Substitutions in a nanobody against ribosomal protein L18

The nanobody covers a mostly helical surface of 50S ribosomal protein L18 from flowering plants, where a tyrosine and a phenylalanine lie among lysines and acidic side chains.

Target sequence: MATGTSHLLRLLLSCRKITAQVTTSTTNTIIAMASSSEQEFAKLCKAKLNRVPRRRNLWDSKIAYRVGEKLGDRLNEVGVCKVEIDVEEEVNRPVHYRKMVKPLFESVEFKGITVIGAEKLDF

Starting nanobody: QLQLVESGGGLVQAGGSLRLSCTASGSIYDAGWFRQGPGKEREFVAYISWSGTTIYYADSVKGRFTISRDNAKNTLYLQMNSLKSEDTAVYYCAAPDSSESGKPVWGKGTRVTVSS

Structure prediction before any mutation:
């Protein structure tokens, strides 16, 4: 039957990485995830650290976009076409973080995944 | 800034075919087609990676629509076969903007009307 069950997309942010996790709404089981700490991003992160040491632990919006691309691919692989965000959690982030994570949501949507609640994020 | 222009929309009878084109002012990376039907929100139609090796379709169009690209011409295509009245919509192409981190650039759209 149609997969109307919500899957929750949650972002875990730290100074050093951005991680996106999708869990089932009922069991909190991770069904897909992507993180800037994965090996495929290591070359990009190393280049950034080598250029400006004072920014060695920061990801940026470009990395967030790439994380969303990978998550979108993984969601397609498991057959999930809709995920939901906690709008209250996202709108309570500082403005610069909200701008930095927006590309992640956009890349997920570009891969054909509906991000329920993203339309309520006004930057 | 990257600019995208769709063409090829028009009026077509159910069961017919139509081919949409999207010409970009510069190189495009990944790209996709979206559509907005009367009274509906914009919805995903198809995605294609730069290399053409990764392609996704919305379930409602699988088997009927084919996305393709010609990187030498900076052009994206959508071949639409076995058209249904439900396919009536304004069709938009979209691509990530290399100058804006993660934000897609959208065309102005081309209208497709499928009559019975």
């Amino acid at each position: 039957m149609a997969t109307g069950t919500s899957h929750l997309l949650r972002l875990l942010l730290s100074c050093r990485k951005i991680t996106a996790q999708v869990t089932t709404s009922t069991t909190n089981t991770i069904i897909a995830m992507a993180s800037s700490s994965e090996q495929e991003f290591a070359k990009l992160c190393k280049a950034k650290l080598n250029r400006v040491p004072r920014r060695r632990n920061l990801w940026d919006s470009k990395i967030a976009y790439r994380v969303g691309e990978k998550l979108g691919d993984r969601l397609n692989e498991v057959g999930v076409c809709k995920v939901e965000i906690d709008v209250e959690e996202e709108v309570n982030r500082p403005v610069h973080y909200r701008k930095m994570v927006k590309p992640l949501f956009e890349s997920v949507e570009f891969k054909g995944i509906t991000v329920i609640g993203a339309e309520k994020l006004d930057f | 800034q990257l600019q995208l222009v769709e063409s090829g929309g028009g009026l077509v009878q159910a069961g017919g075919s139509l081919r949409l084109s999207c010409t970009a002012s510069g190189s495009i990376y990944d790209a996709g087609w979206f559509r907005q039907g009367p009274g509906k929100e914009r919805e995903f139609v198809a995605y294609i990676s730069w290399s053409g090796t990764t392609i996704y379709y919305a379930d409602s169009v699988k088997g009927r629509f084919t996305i393709s690209r010609d990187n030498a011409k900076n052009t994206l295509y959508l071949q639409m076969n076995s058209l249904k009245s439900e396919d009536t919509a304004v069709y938009y192409c979209a691509a990530p903007d290399s100058s804006e981190s993660g934000k897609p650039v959208w065309g102005k759209g081309t209208r497709v009307t499928v009559s019975s």

All structures and binding changes here are computed predictions, not observations. Numbering is sequential along each chain, with no antibody scheme. Each design is compared with the parent sequence, the best so far.

Initially, binder F34, F44 and Y47 gather around target F110, K111 and G112, while binder Y56 hydrogen-bonds to target D73. The binder's CDR3 loop reaches target S61, K62, Y65 and E106.

True or false: P96E, in CDR3, makes the nanobody a weaker binder?

Result: True, it is predicted to be weaker. Proline rests against target Y65 and F110, whereas the glutamate variant has no reliable placement. Losing a rigid, nonpolar contact may unsettle the loop in this sequence.

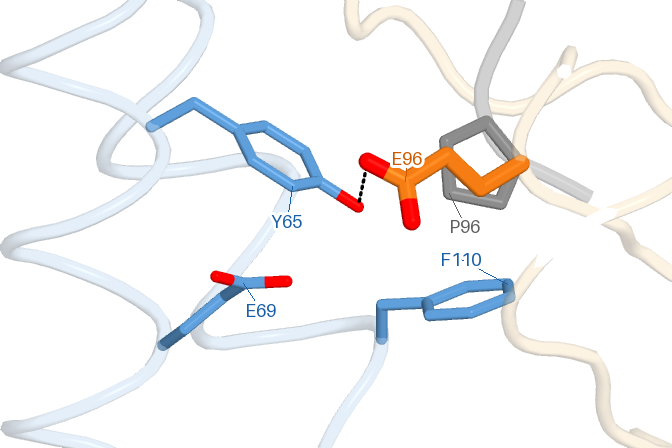
P96E near target Y65, E69 and F110, with the old side chain gray, the new one orange and target residues blue. Throughout, dashed lines are the polar contacts of just the one model drawn; some don't hold up in repeat predictions, and the text doesn't count them.

Would you keep or drop Y47Q, at the edge of CDR2?

Result: Drop it; predicted binding suffers. Tyrosine lies against target F110 and K111 and hydrogen-bonds to the latter. With glutamine the binding mode is uncertain, perhaps for want of the ring.

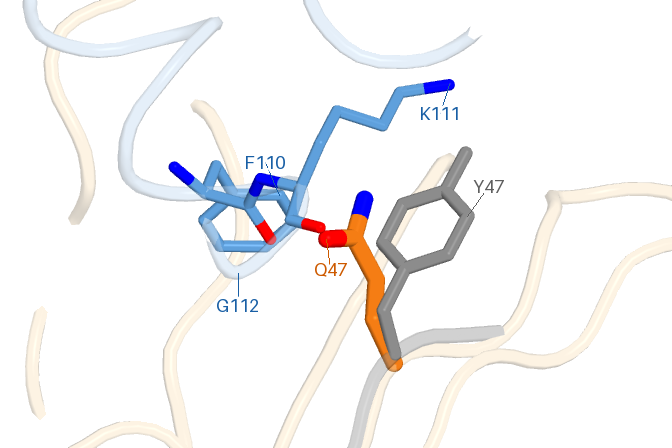
Y47Q laid onto the parent's pose, with target F110, K111 and G112.

Does Y47F strengthen binding?

Result: No, modelled binding gets weaker. Phenylalanine keeps the ring but cannot offer target K111 a hydroxyl. That may matter in this parent, though no dependable pose supports the inference.

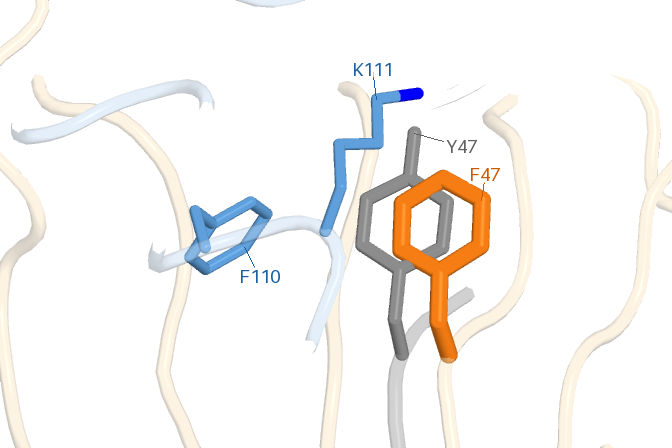
Y47F beside target F110 and K111.

Can you tell whether E100D+G102V, in CDR3, compromises binding?

Result: It doesn't; predicted binding strengthens, and this becomes the parent sequence. Binder E100 has no stable contact, and its replacement only grazes target K62. Glycine skims target Y65 and E106, whereas valine settles against target S61, K62 and P103. Binder P104 also gains target F110, while binder Y56 loses its packing on target K111. Valine's added nonpolar surface is a plausible cause, but neither substitution is tested alone.

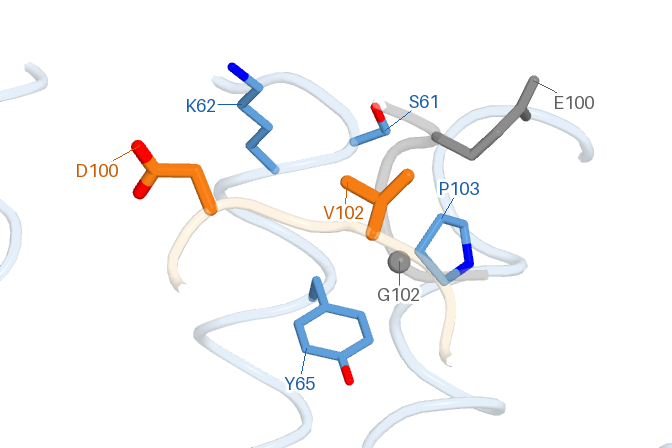
E100D+G102V with target S61, K62, Y65 and P103.

How does Y47T+S101E affect the thermodynamic favourability of binding?

Result: It is predicted to fall sharply. Threonine removes the ring that meets target F110 and K111, and glutamate adds charge where serine brushes target Y65. No convincing complex emerges, and either change could be responsible.

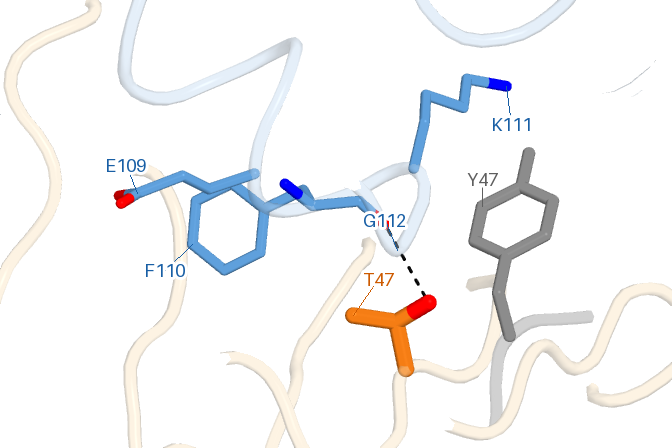
Y47T with target E109, F110, K111 and G112.

Is binding better after G32Y, just past CDR1, or not?

Result: Not better; it is computed to be far worse. Glycine lightly touches target F110, and the tyrosine variant cannot be placed with confidence. There may be no room for a large side chain here.

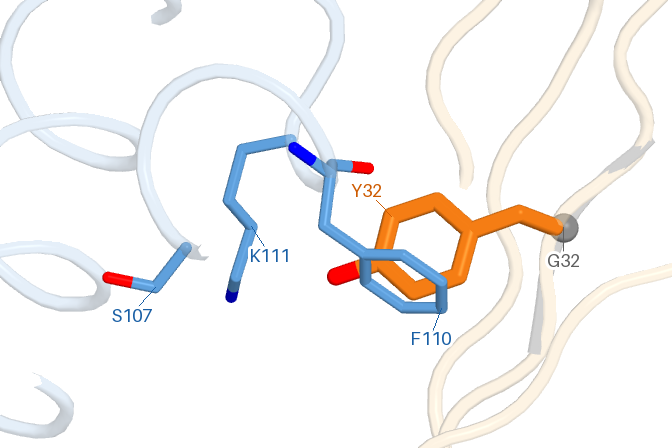
G32Y laid onto the parent's pose, with target S107, F110 and K111.

True or false: D30L+Y47F weakens binding?

Result: True, predicted binding is much weaker. Leucine removes a CDR1 negative charge near target E69, while phenylalanine gives up the hydroxyl by target K111. Easing repulsion might seem helpful, but the pose is unreliable and the two effects cannot be separated.

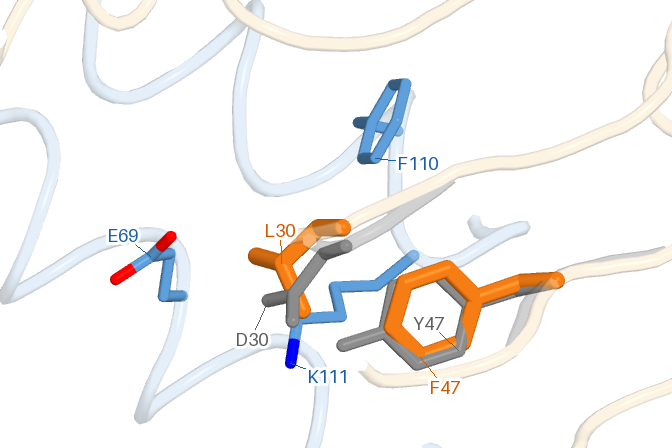
D30L+Y47F laid onto the parent's pose, with target E69, F110 and K111.

Would you keep or drop P96E in the current parent sequence?

Result: Keep it; predicted binding improves. Proline here contacts only target F110. Glutamate retains that contact, lies along target Y65 and hydrogen-bonds to it, apparently outweighing the like charge of nearby target E69. Binder D100 also closes onto target K62. The same substitution fares worse without E100D+G102V, which suggests that those changes help position the loop.

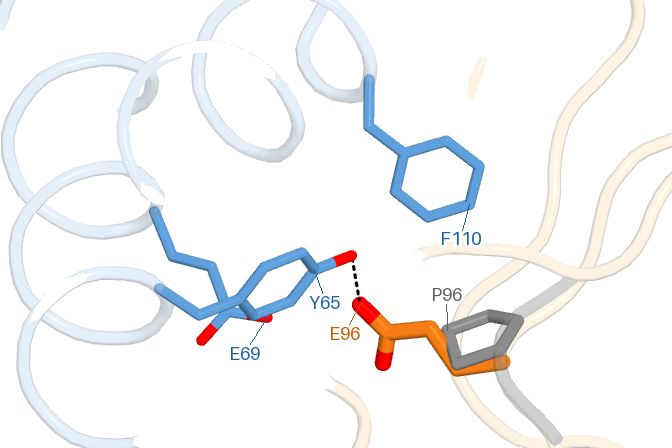
P96E with target Y65, E69 and F110.

Does D30N strengthen binding?

Result: Yes, modelled binding strengthens, and the substitution is carried forward. Aspartate sits near the similarly charged target E69, while asparagine makes only glancing contact with target E69 and F110. The likely benefit is less repulsion from a residue that remains small and polar.

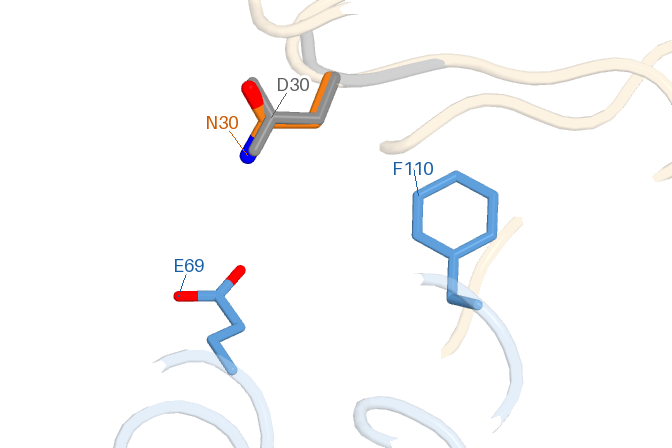
D30N near target E69 and F110.

Does T54D+D100W compromise binding?

Result: Yes, predicted binding is compromised. In CDR2, threonine has no lasting contact, but aspartate brings negative charge close to target D73. At binder position 100, tryptophan extends the packing from target K62 to L44 and R66. Repulsion may outweigh that extra contact, or the bulky ring may itself be costly.

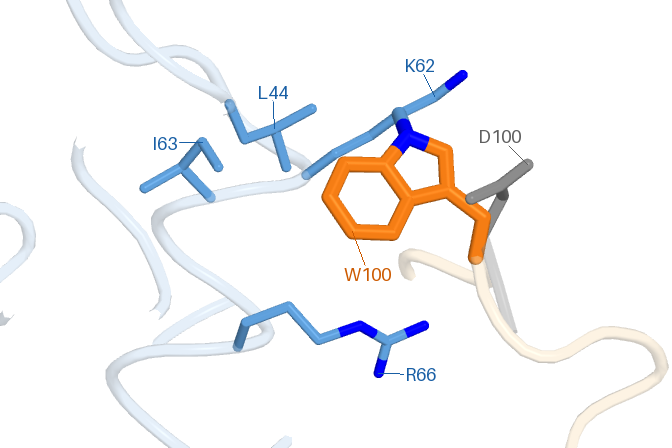
D100W with target L44, K62, I63 and R66.

How is the favourability of binding affected by D97E, in CDR3?

Result: It is essentially unaffected in the prediction, so the parent sequence stays. Neither acid holds a steady contact with the target. A salt bridge appears between binder D100 and target K62, without evident benefit.

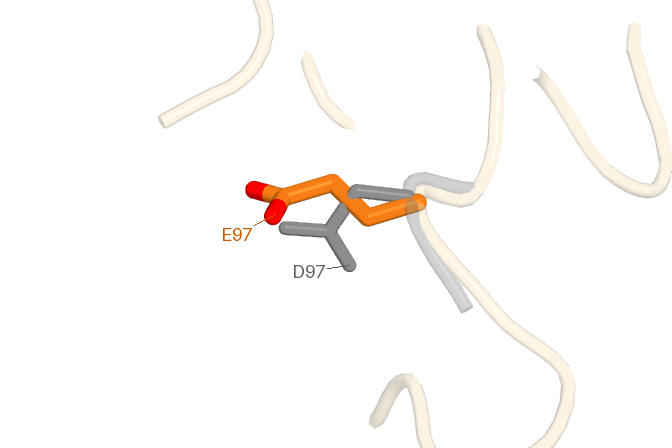
D97E, with no target residue close enough to draw.

Is binding better after K103G, also in CDR3, or not?

Result: Not better; computed binding is about the same, and lysine stays. It only brushes target Y65 and E106, so there is probably little to lose, and glycine still grazes Y65. Binder S101 gains a backbone hydrogen bond to target R66, while binder V102 loses its packing against target S61.

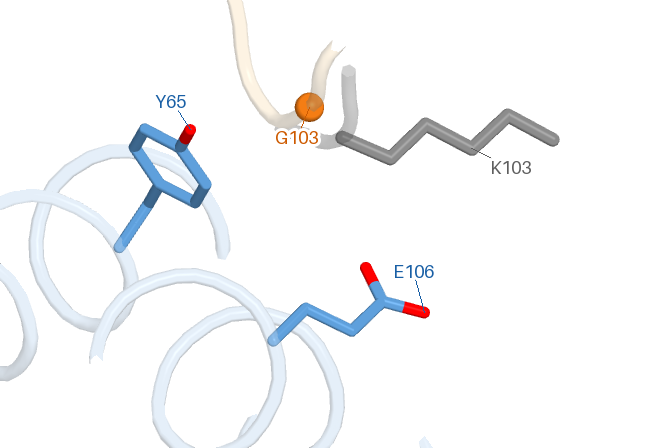
K103G near target Y65 and E106.

True or false: G32Q+V102W makes a weaker binder?

Result: True, it is predicted to be far weaker. Glutamine adds bulk beside target F110, and tryptophan replaces the valine fitted against target S61, K62 and P103. Crowding at either site could explain why no trustworthy pose results.

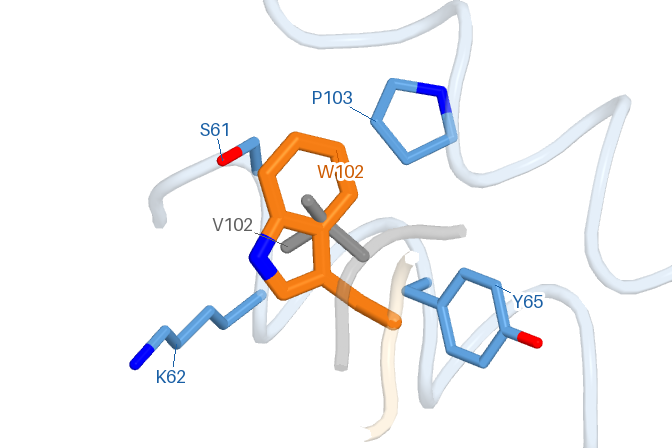
V102W with target S61, K62, Y65 and P103.

Would you keep or drop Y47F in the present parent sequence?

Result: Either way; predicted binding hardly shifts, and tyrosine is retained. Phenylalanine preserves the packing against target F110 and K111 without the hydrogen bond. Since this substitution hurts the starting nanobody, the changes adopted elsewhere may make the hydroxyl dispensable.

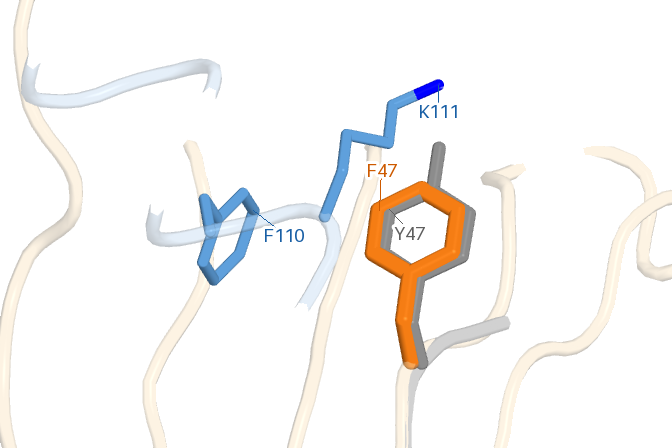
Y47F against target F110 and K111.

Does T54N+V102P strengthen binding?

Result: No, it is expected to weaken. Asparagine just reaches target D73, where threonine has no stable contact. Proline trades valine's contacts with target S61, K62 and P103 for packing and a backbone hydrogen bond at target Y65. Binder P104 also meets that tyrosine, while binder D100 loses target K62. The exchange in CDR3 looks unfavourable, although neither substitution is isolated.

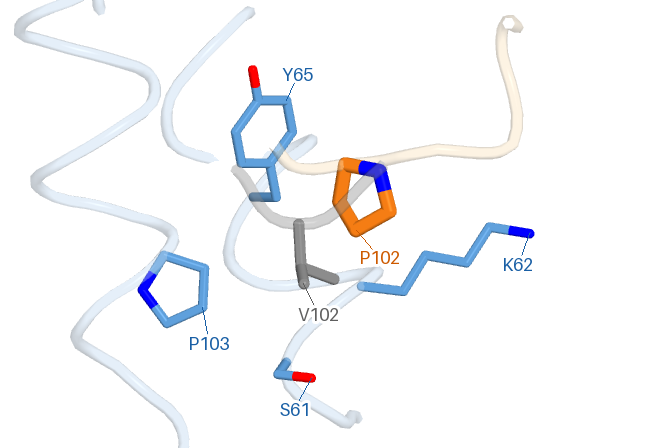
V102P with target S61, K62, Y65 and P103.

Can you tell whether K103Y compromises binding?

Result: It does, according to the prediction. Lysine skims target Y65 and E106, whereas tyrosine presses against target K102 and E106, and binder D100 gains a salt bridge to target K62. These contacts do not explain the decline.

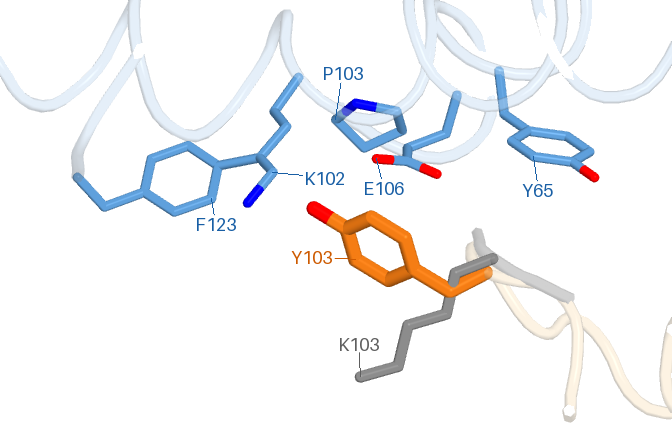
K103Y with target Y65, K102, P103, E106 and F123.

The best design overall carries D30N+P96E+E100D+G102V. It has a confidently modelled interface and is predicted to bind far better than the starting nanobody.

Final sequence: QLQLVESGGGLVQAGGSLRLSCTASGSIYNAGWFRQGPGKEREFVAYISWSGTTIYYADSVKGRFTISRDNAKNTLYLQMNSLKSEDTAVYYCAAEDSSDSVKPVWGKGTRVTVSS

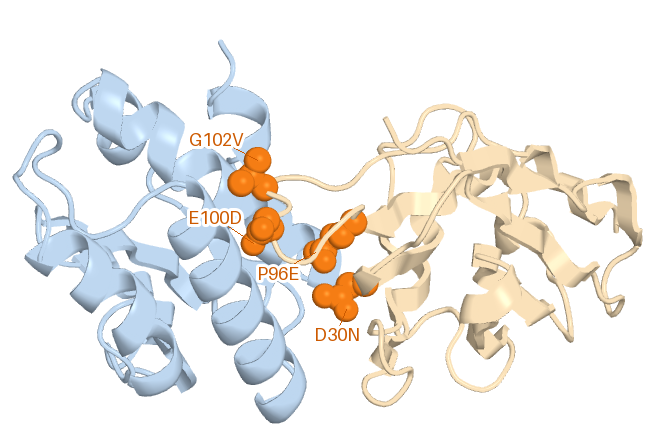
The final complex, with the target pale blue, the binder pale orange and side chains that differ from the start as orange spheres.

The predictions favour a binder that surrounds target F110, K111 and G112 with rings, supplied by binder F34, F44, Y47 and P104, while binder Y56 hydrogen-bonds to target D73. Binder position 47 does best with an aromatic residue, and tyrosine is safer than phenylalanine. In CDR3, they favour compact, nonpolar V102 together with D100, both against target K62. With that pair present, glutamate at binder position 96 usefully engages target Y65. Near target E69, binder position 30 prefers neutral asparagine to aspartate.

The predictions argue against bulk at binder position 32, loss of the ring at 47 and tyrosine at 103. On the less certain evidence of paired substitutions, they also discourage an acid at binder position 54, near target D73, and tryptophan or proline at binder position 102.